The starting design is a 124-residue nanobody with no well-defined way of sitting on its target, the sporulation protein YqfC from an unclassified Candidatus Epulonipiscium. All structures and changes in binding described here are computed, and none comes from an experiment.

The target sequence, which may be a single domain of the protein, is: MNGVFDQMPVITILGNETLTIENFLNIIEYNDETIRLKLKIGIVAITGRQLEAKNMTQDQITIKGYIEGINFIKLGG

The nanobody begins as: QVQLVESGGGLVQPGGSLRLSCAASGFTSSSYFMGWFRQDPGKEREFVAALFGSAGITAYADSVKGRFTISRDNAKNTLYLQMNNPKPEDTAVYYCARGSKKYFNQNDEYYDYWGQGTQVTVSS

Computed backbone of the complex, before any changes:
């Protein structure tokens, strides 16, 4: 069973145009160039052009557009 | 003229429920990112929940996720916050706020119109 990883974020990238995040906690910032998400491990900033959330459930989000960067920002020190 | 009027606040028992309403006038609320914030006296305003985009994408503060639900009735131009299983920590003045048409951020500086607030008190 995959219970060891059921709370860890899972990021799946299809090329540079589709990104899915499972087990995200919250959306902090959203526009067509930057989407910031809170994860258990910290904040991920997705940068690019024409970014759009296409699907969202309580803990899964699919982002499409031209993805140019994915940066992880650590919570706390 | 843009106005936001909150209602539905009051005293609620822990484990109960309360529904807040925000009647919008002077603009079409479904065209904007709309949010709920809360504030204790002497503290900074805290993000609670937002609803954005025509697809109805939602965001929630960690402290309320799974307990509170934001929703919208477009025919009534009204935003709602359903508060289930409230805790004493949820005691605050709750504000409805209008964001932008294109940009969501949980920081309150990105919201240009605010209601007067409605008090929610969760008894111990």
């Amino acid at each position: 069973m995959n219970g060891v990883f059921d709370q860890m974020p899972v990021i799946t990238i299809l090329g540079n145009e589709t990104l899915t995040i499972e087990n995200f906690l919250n959306i902090i910032e959203y526009n067509d160039e930057t989407i910031r998400l809170k994860l258990k491990i910290g904040i991920v900033a997705i940068t690019g052009r024409q970014l759009e959330a296409k699907n969202m459930t309580q803990d899964q989000i699919t982002i499409k557009g031209y993805i140019e960067g994915i940066n992880f920002i650590k919570l706390g020190g | 003229q843009v106005q936001l009027v909150e209602s539905g606040g009051g005293l609620v028992q822990p484990g109960g429920s309360l529904r807040l309403s925000c009647a919008a006038s002077g603009f079409t609320s479904s065209s904007y990112f709309m949010g709920w914030f809360r504030q204790d006296p002497g503290k900074e305003r805290e993000f609670v929940a937002a609803l954005f985009g025509s697809a109805g994408i939602t965001a929630y503060a960690d402290s309320v996720k799974g307990r509170f639900t934001i929703s919208r009735d477009n025919a009534k131009n009204t935003l709602y916050l359903q508060m289930n299983n409230p805790k004493p920590e949820d005691t605050a003045v709750y504000y409805c706020a209008r964001g932008s048409k294109k940009y969501f951020n949980q920081n309150d500086e990105y919201y240009d119109y605010w209601g007067q607030g409605t008090q929610v008190t969760v008894s111990s």

Residues are numbered sequentially along each chain, without an antibody numbering scheme. Mutations always refer to the nanobody, whose binding loops are CDR1, CDR2 and CDR3. Each candidate is made from, and compared with, the working design, meaning the best one up to that point.

The first candidate carries p.Phe104Tyr in CDR3, and computed binding stays about the same. The mutation adds a hydroxyl to an aromatic ring, but neither version settles reliably on the target, so no contact can be assigned to it.

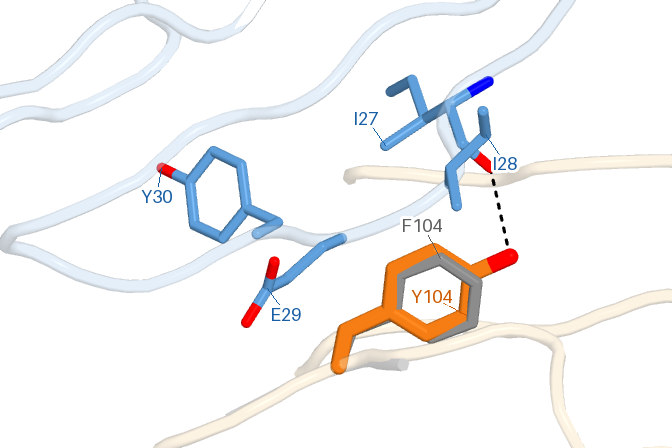
Close-up of p.Phe104Tyr with target Ile27 to Tyr30, showing the old side chain in gray, the new one in orange and target residues in blue. In every panel, a dashed line is a polar contact in that particular model; the text goes by what most predictions agree on, which may be fewer bonds.

Combining p.Tyr103Arg, p.Phe104Tyr and p.Asn105Ser in CDR3 also leaves predicted affinity essentially unchanged. The loop acquires a positive charge and a smaller polar residue, while its placement remains uncertain.

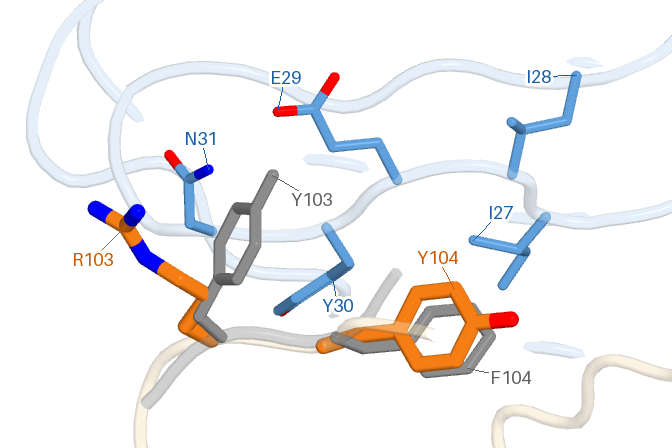
The mutations p.Phe104Tyr and p.Tyr103Arg, with target Ile27 to Asn31.

With p.Tyr103Gln, p.Phe104Leu and p.Asn105Tyr at the same positions, computed binding goes down. Two neighbouring aromatic rings are removed and one is added further along. The loss of flat packing surface at 103 and 104 may matter, but there is no dependable structure against which to check this.

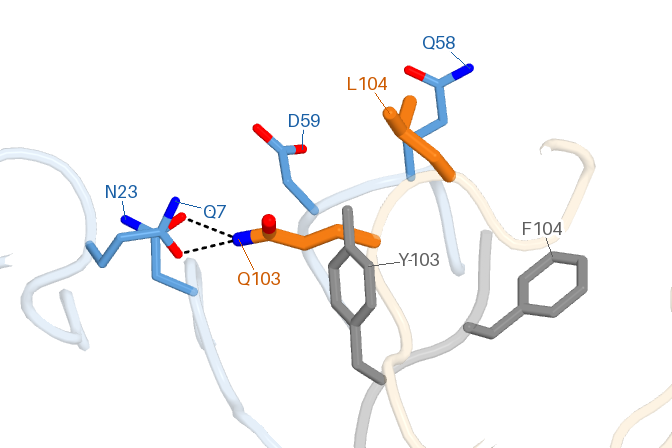
The mutations p.Phe104Leu and p.Tyr103Gln, with the old binder laid onto the new pose and target Gln7, Asn23, Gln58 and Asp59 drawn.

In CDR2, the pair p.Ile57Phe and p.Ala59Tyr is predicted to diminish binding. Both introduce bulky rings, and with the complex still ill-defined, neither can be singled out. The starting design remains the working design.

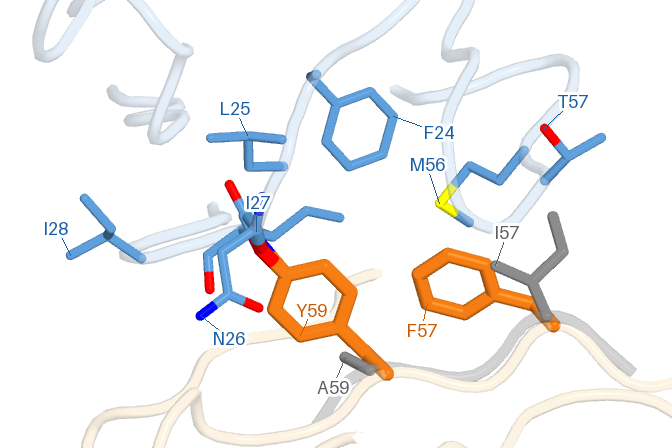
The mutations p.Ile57Phe and p.Ala59Tyr, with the old binder laid onto the new pose and target Phe24 to Ile28, Met56 and Thr57 drawn.

The single CDR2 mutation p.Ile57Met raises predicted affinity. Where the isoleucine version had no reliable placement, this nanobody takes up a defined position, with Met57 lying against target Tyr30, Ala53 and Met56. Methionine is hydrophobic like isoleucine, but longer, unbranched and more flexible, which probably lets it mould itself to this largely nonpolar patch. This candidate becomes the working design.

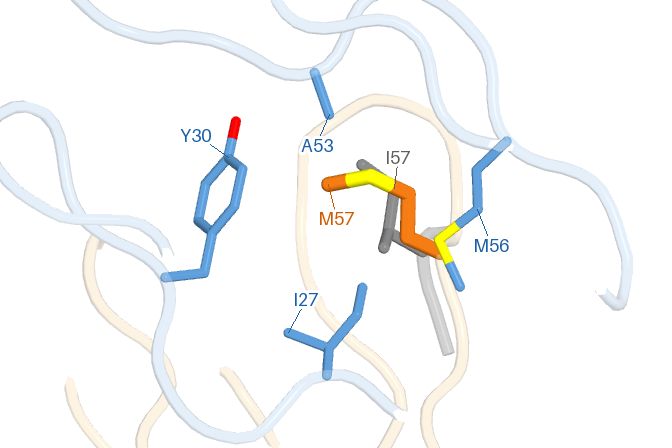
The mutation p.Ile57Met, with target Ile27, Tyr30, Ala53 and Met56.

The next candidate joins p.Phe33Leu in CDR1, p.Phe52Val in CDR2 and p.Gln106Met in CDR3, and computed binding drops sharply. In the working design, nanobody Phe33 has no consistent contact, Phe52 rests on target Ile27 and Tyr30, and Gln106 lies against target Ile28 and hydrogen-bonds to it backbone to backbone. After the mutations the defined placement is gone. Valine's short reach compared with the Phe52 ring is a plausible cause, although the other two changes may contribute.

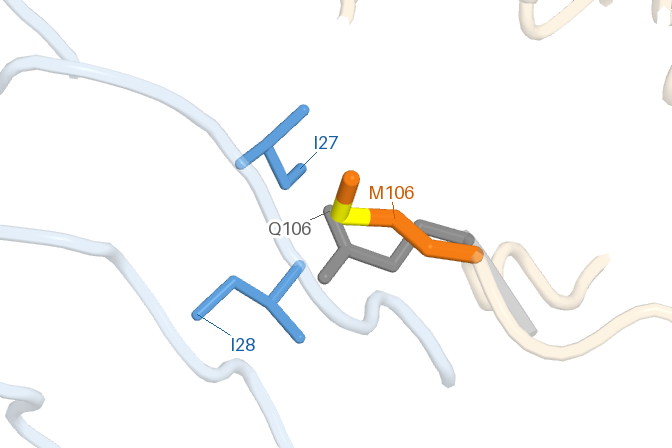
The mutation p.Gln106Met, with target Ile27 and Ile28.

On its own, p.Ala59His in CDR2 is predicted to diminish binding greatly. The alanine only grazes target Asn26 and Ile27, yet with histidine the nanobody no longer docks convincingly. A light contact evidently need not mean spare room: the methyl group may occupy a gap too narrow for a ring. That reading also fits the earlier candidate containing Tyr59. Alanine is retained.

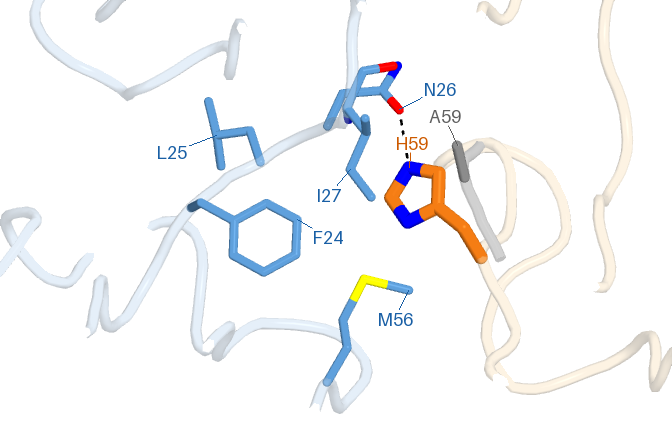
The mutation p.Ala59His, with target Phe24 to Ile27 and Met56.

When p.Phe33Tyr in CDR1 is combined with p.Tyr103His and p.Asn105Ser in CDR3, predicted affinity rises substantially. Nanobody Tyr103 lay against target Asn31 and Asp32 and hydrogen-bonded to Asp32, whereas His103 both packs against and hydrogen-bonds to target Glu29 and Asn31. Its compact ring, which can donate and accept hydrogen bonds, seems well matched to these polar neighbours. Ser105 merely brushes target Ile28 and Glu29, where asparagine pressed against Glu29, so it may leave room for the histidine. Tyr33 comes just within reach of target Tyr30.

Elsewhere, nanobody Gln106 gains a hydrogen bond to the backbone of target Ile27. The nanobody gives up the salt bridge from its Lys102 to target Asp32, the packing of its Asp62 on target Lys38, and the hydrogen bond from its Lys65 to the backbone of target Gln58. An interface can therefore improve in the model while losing attractive-looking contacts. The three mutations share the credit and all enter the working design.

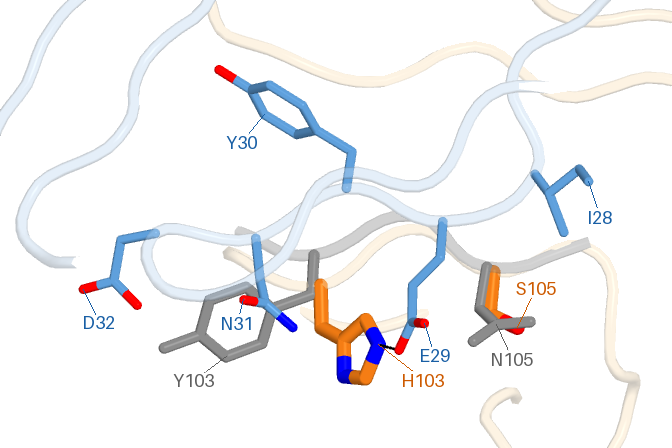
The mutations p.Tyr103His and p.Asn105Ser, with target Ile28 to Asp32.

Pairing p.Ala55Asn in CDR2 with p.Phe104Tyr makes no appreciable difference to computed binding. Position 55 has no lasting contact with either residue. Nanobody Phe104 lies along target Ile27, Ile28, Glu29 and Tyr30, and its backbone hydrogen-bonds to that of Tyr30. Tyrosine preserves all this and adds a hydrogen bond to the Ile27 backbone. The extra bond may do little more than repay the cost of taking a hydroxyl out of water.

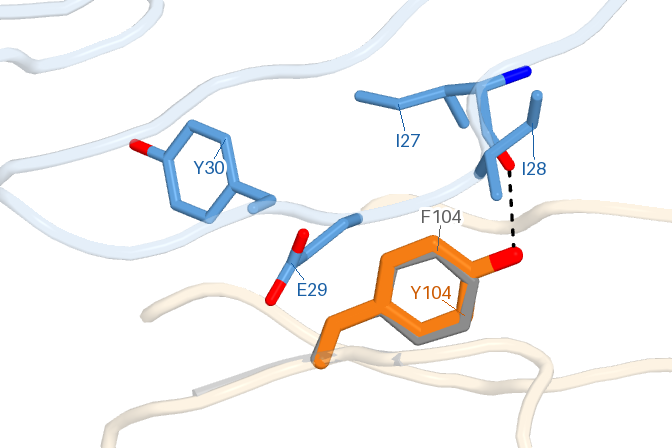
The mutation p.Phe104Tyr from the candidate with p.Ala55Asn, beside target Ile27 to Tyr30.

Predicted affinity again holds level when p.Phe104Tyr is accompanied by p.Glu109Gly, also in CDR3. Tyr104 makes the same added bond, and position 109 engages the target neither as glutamate nor as glycine.

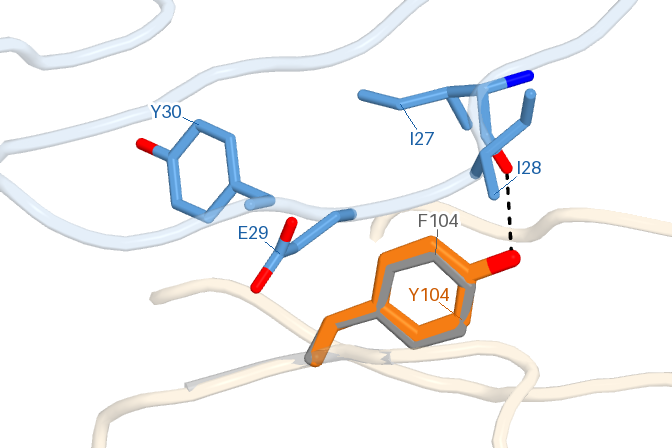
The mutation p.Phe104Tyr from the candidate with p.Glu109Gly, beside target Ile27 to Tyr30.

A candidate with p.Ser54Asp in CDR2 and p.Phe104Tyr and p.Asn107Asp in CDR3 is predicted to bind about as well as the working design. Nanobody Ser54 only skims target Glu52, and aspartate puts a second negative charge near it. The expected repulsion brings no evident net penalty, perhaps because water screens it. Tyr104 behaves as before, and position 107 stays out of steady contact. None of these last three candidates is carried forward.

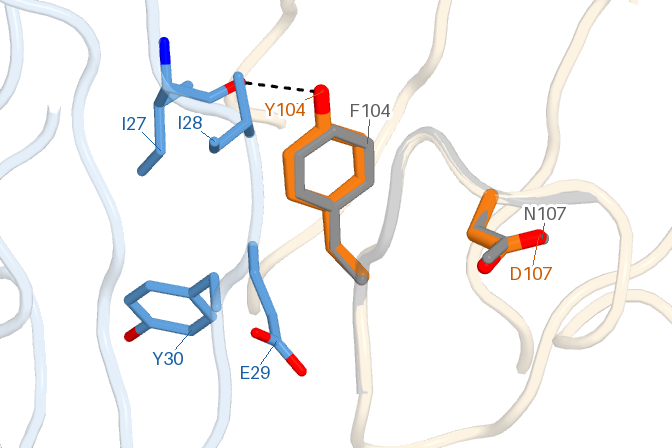
The mutations p.Phe104Tyr and p.Asn107Asp, with target Ile27 to Tyr30.

Together, p.Gly99Ser and p.Phe104Tyr in CDR3 are predicted to boost binding. Tyr104 once more adds its bond to the target Ile27 backbone, while position 99 has no steady contact before or after. Nanobody Tyr33 now packs properly against target Tyr30 and Ser54 hydrogen-bonds to target Glu52, although Gln106 loses its bond to the Ile27 backbone. Since Tyr104 has brought no gain in other combinations, Ser99 may be acting indirectly, restricting a loop that glycine left flexible. Serine is not tested alone, however, and the effect could require both. The pair passes into the working design.

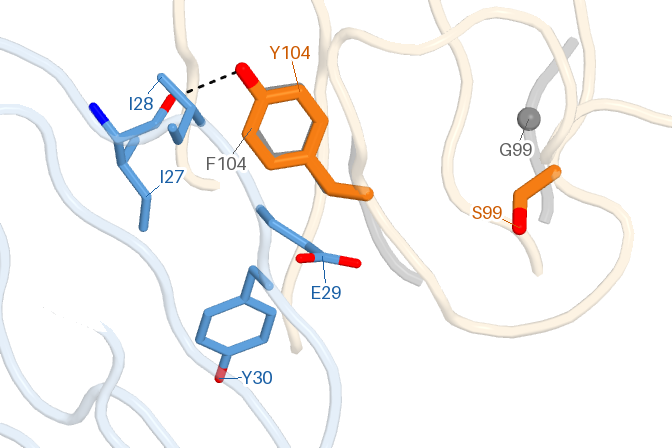
The mutations p.Phe104Tyr and p.Gly99Ser, with target Ile27 to Tyr30.

With p.Ala59Gly in CDR2 and p.Tyr104Gln in CDR3, predicted affinity falls steeply, and the complex loses its defined arrangement. Glutamine can form hydrogen bonds but lacks the broad ring that covered target Ile27 to Tyr30. Glycine removes the methyl group beside target Asn26 and Ile27 and loosens the backbone. Either could be responsible, though the result agrees with the earlier decline when leucine stood at 104.

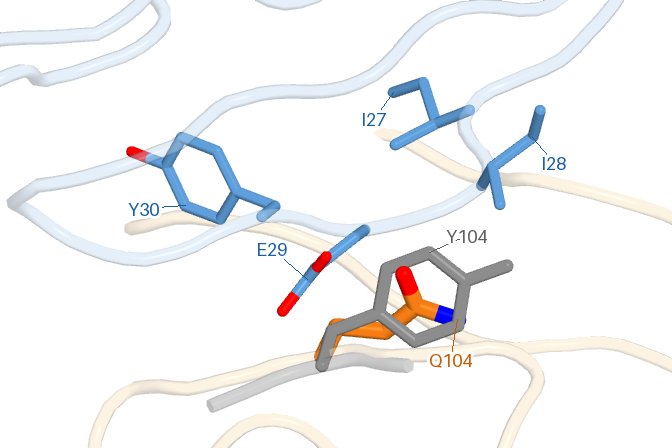
The mutation p.Tyr104Gln, with target Ile27 to Tyr30.

Computed binding barely moves with p.Ser54Asp in CDR2 and p.Glu109Gly in CDR3. The hydrogen bond from nanobody Ser54 to target Glu52 gives way to a pair of like charges, and position 109 remains unengaged. The contacts would suggest a loss, so that bond appears to contribute little. The working design is unchanged.

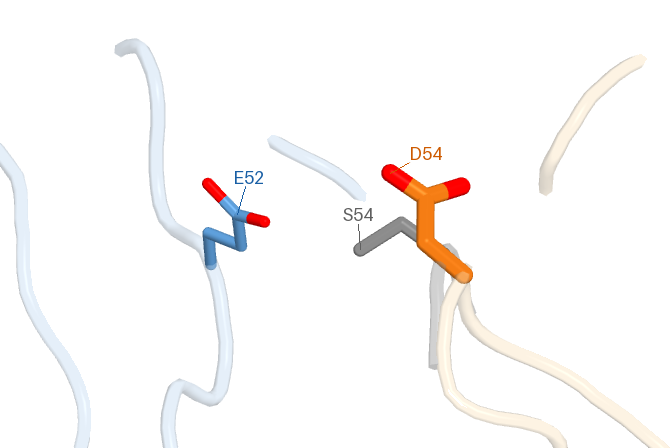
The mutation p.Ser54Asp, with target Glu52.

Tested alone, p.Asn107Asp in CDR3 has no clear effect on predicted affinity and is not adopted. Neither the amide nor the similarly sized acid makes steady contact with the target.

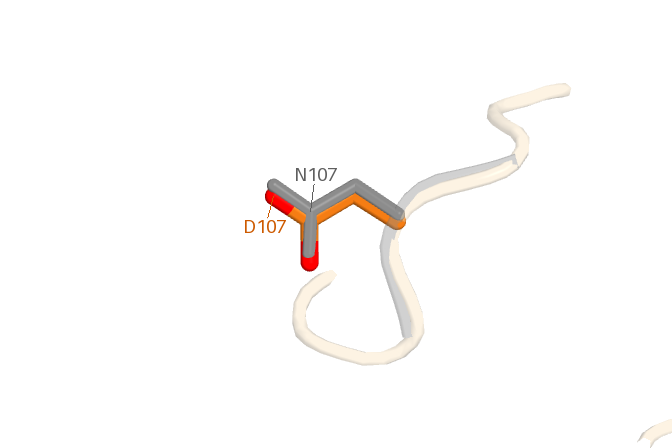
The mutation p.Asn107Asp, with no target residue close enough to be drawn.

Combining p.Tyr33Gln in CDR1, p.Phe52Leu in CDR2 and p.Tyr104Phe in CDR3 sends computed binding down by a wide margin. Nanobody Gln33 no longer packs on target Tyr30, and Leu52 keeps target Ile27 but also loses Tyr30. Phe104 retains its packing and backbone pairing, dropping only the hydroxyl's bond. Nanobody Ser54 and Asp62 lose their hydrogen bonds to target Glu52 and Asn26 respectively, and new bonds from Gln106 to target Asn26 and the Ile27 backbone do not compensate. Because phenylalanine served well at 104 earlier, the likeliest cause is the removal of the aromatic rings around target Tyr30, though the mutations are not separated.

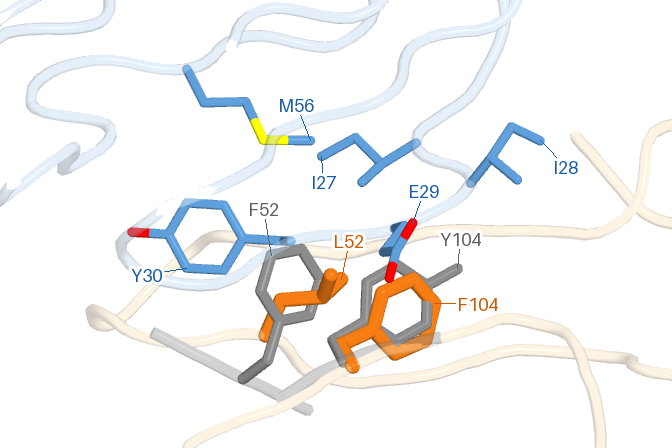
The mutations p.Tyr104Phe and p.Phe52Leu, with target Ile27 to Tyr30 and Met56.

The best design overall thus carries p.Phe33Tyr, p.Ile57Met, p.Gly99Ser, p.Tyr103His, p.Phe104Tyr and p.Asn105Ser. It is predicted to bind far better than the starting design, and its interface is modelled with confidence.

Its sequence is: QVQLVESGGGLVQPGGSLRLSCAASGFTSSSYYMGWFRQDPGKEREFVAALFGSAGMTAYADSVKGRFTISRDNAKNTLYLQMNNPKPEDTAVYYCARSSKKHYSQNDEYYDYWGQGTQVTVSS

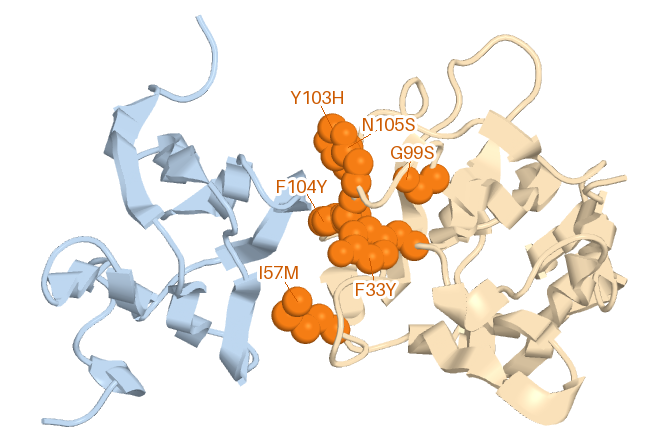
The whole final complex, with the target in pale blue, the binder in pale orange and the side chains that differ from the start as orange spheres.

For this target, the predictions favor a binder that lies along the strand residues Leu25 to Asn31 and surrounds Tyr30 with nonpolar surface. On the nanobody, this means aromatic rings at 33, 52 and 104 and a flexible hydrophobic methionine at 57, which also reaches target Ala53 and Met56. Backbone hydrogen bonds from positions 104 and 106 to target Tyr30 and Ile28 align CDR3 with the strand. A polar ring at 103 suits target Glu29 and Asn31, and serines at 105 and 99 are favored as parts of the combinations in which they arrived. The framework, whose contacting residues are never varied, also takes part: the Tyr60 backbone and Asp62 hydrogen-bond to target Asn26, Asp62 forms a salt bridge with target Lys38, and Lys65 bonds to the backbone of target Leu25.

Positions 54, 55, 107 and 109 tolerate the substitutions tried, without predicted benefit. The predictions argue against a bulky residue at 59, where alanine is the safest choice, and against combinations that replace the rings at 33, 52 or 104 with aliphatic or amide side chains. Added hydrogen bonds are not expected to make up for packing lost around target Tyr30.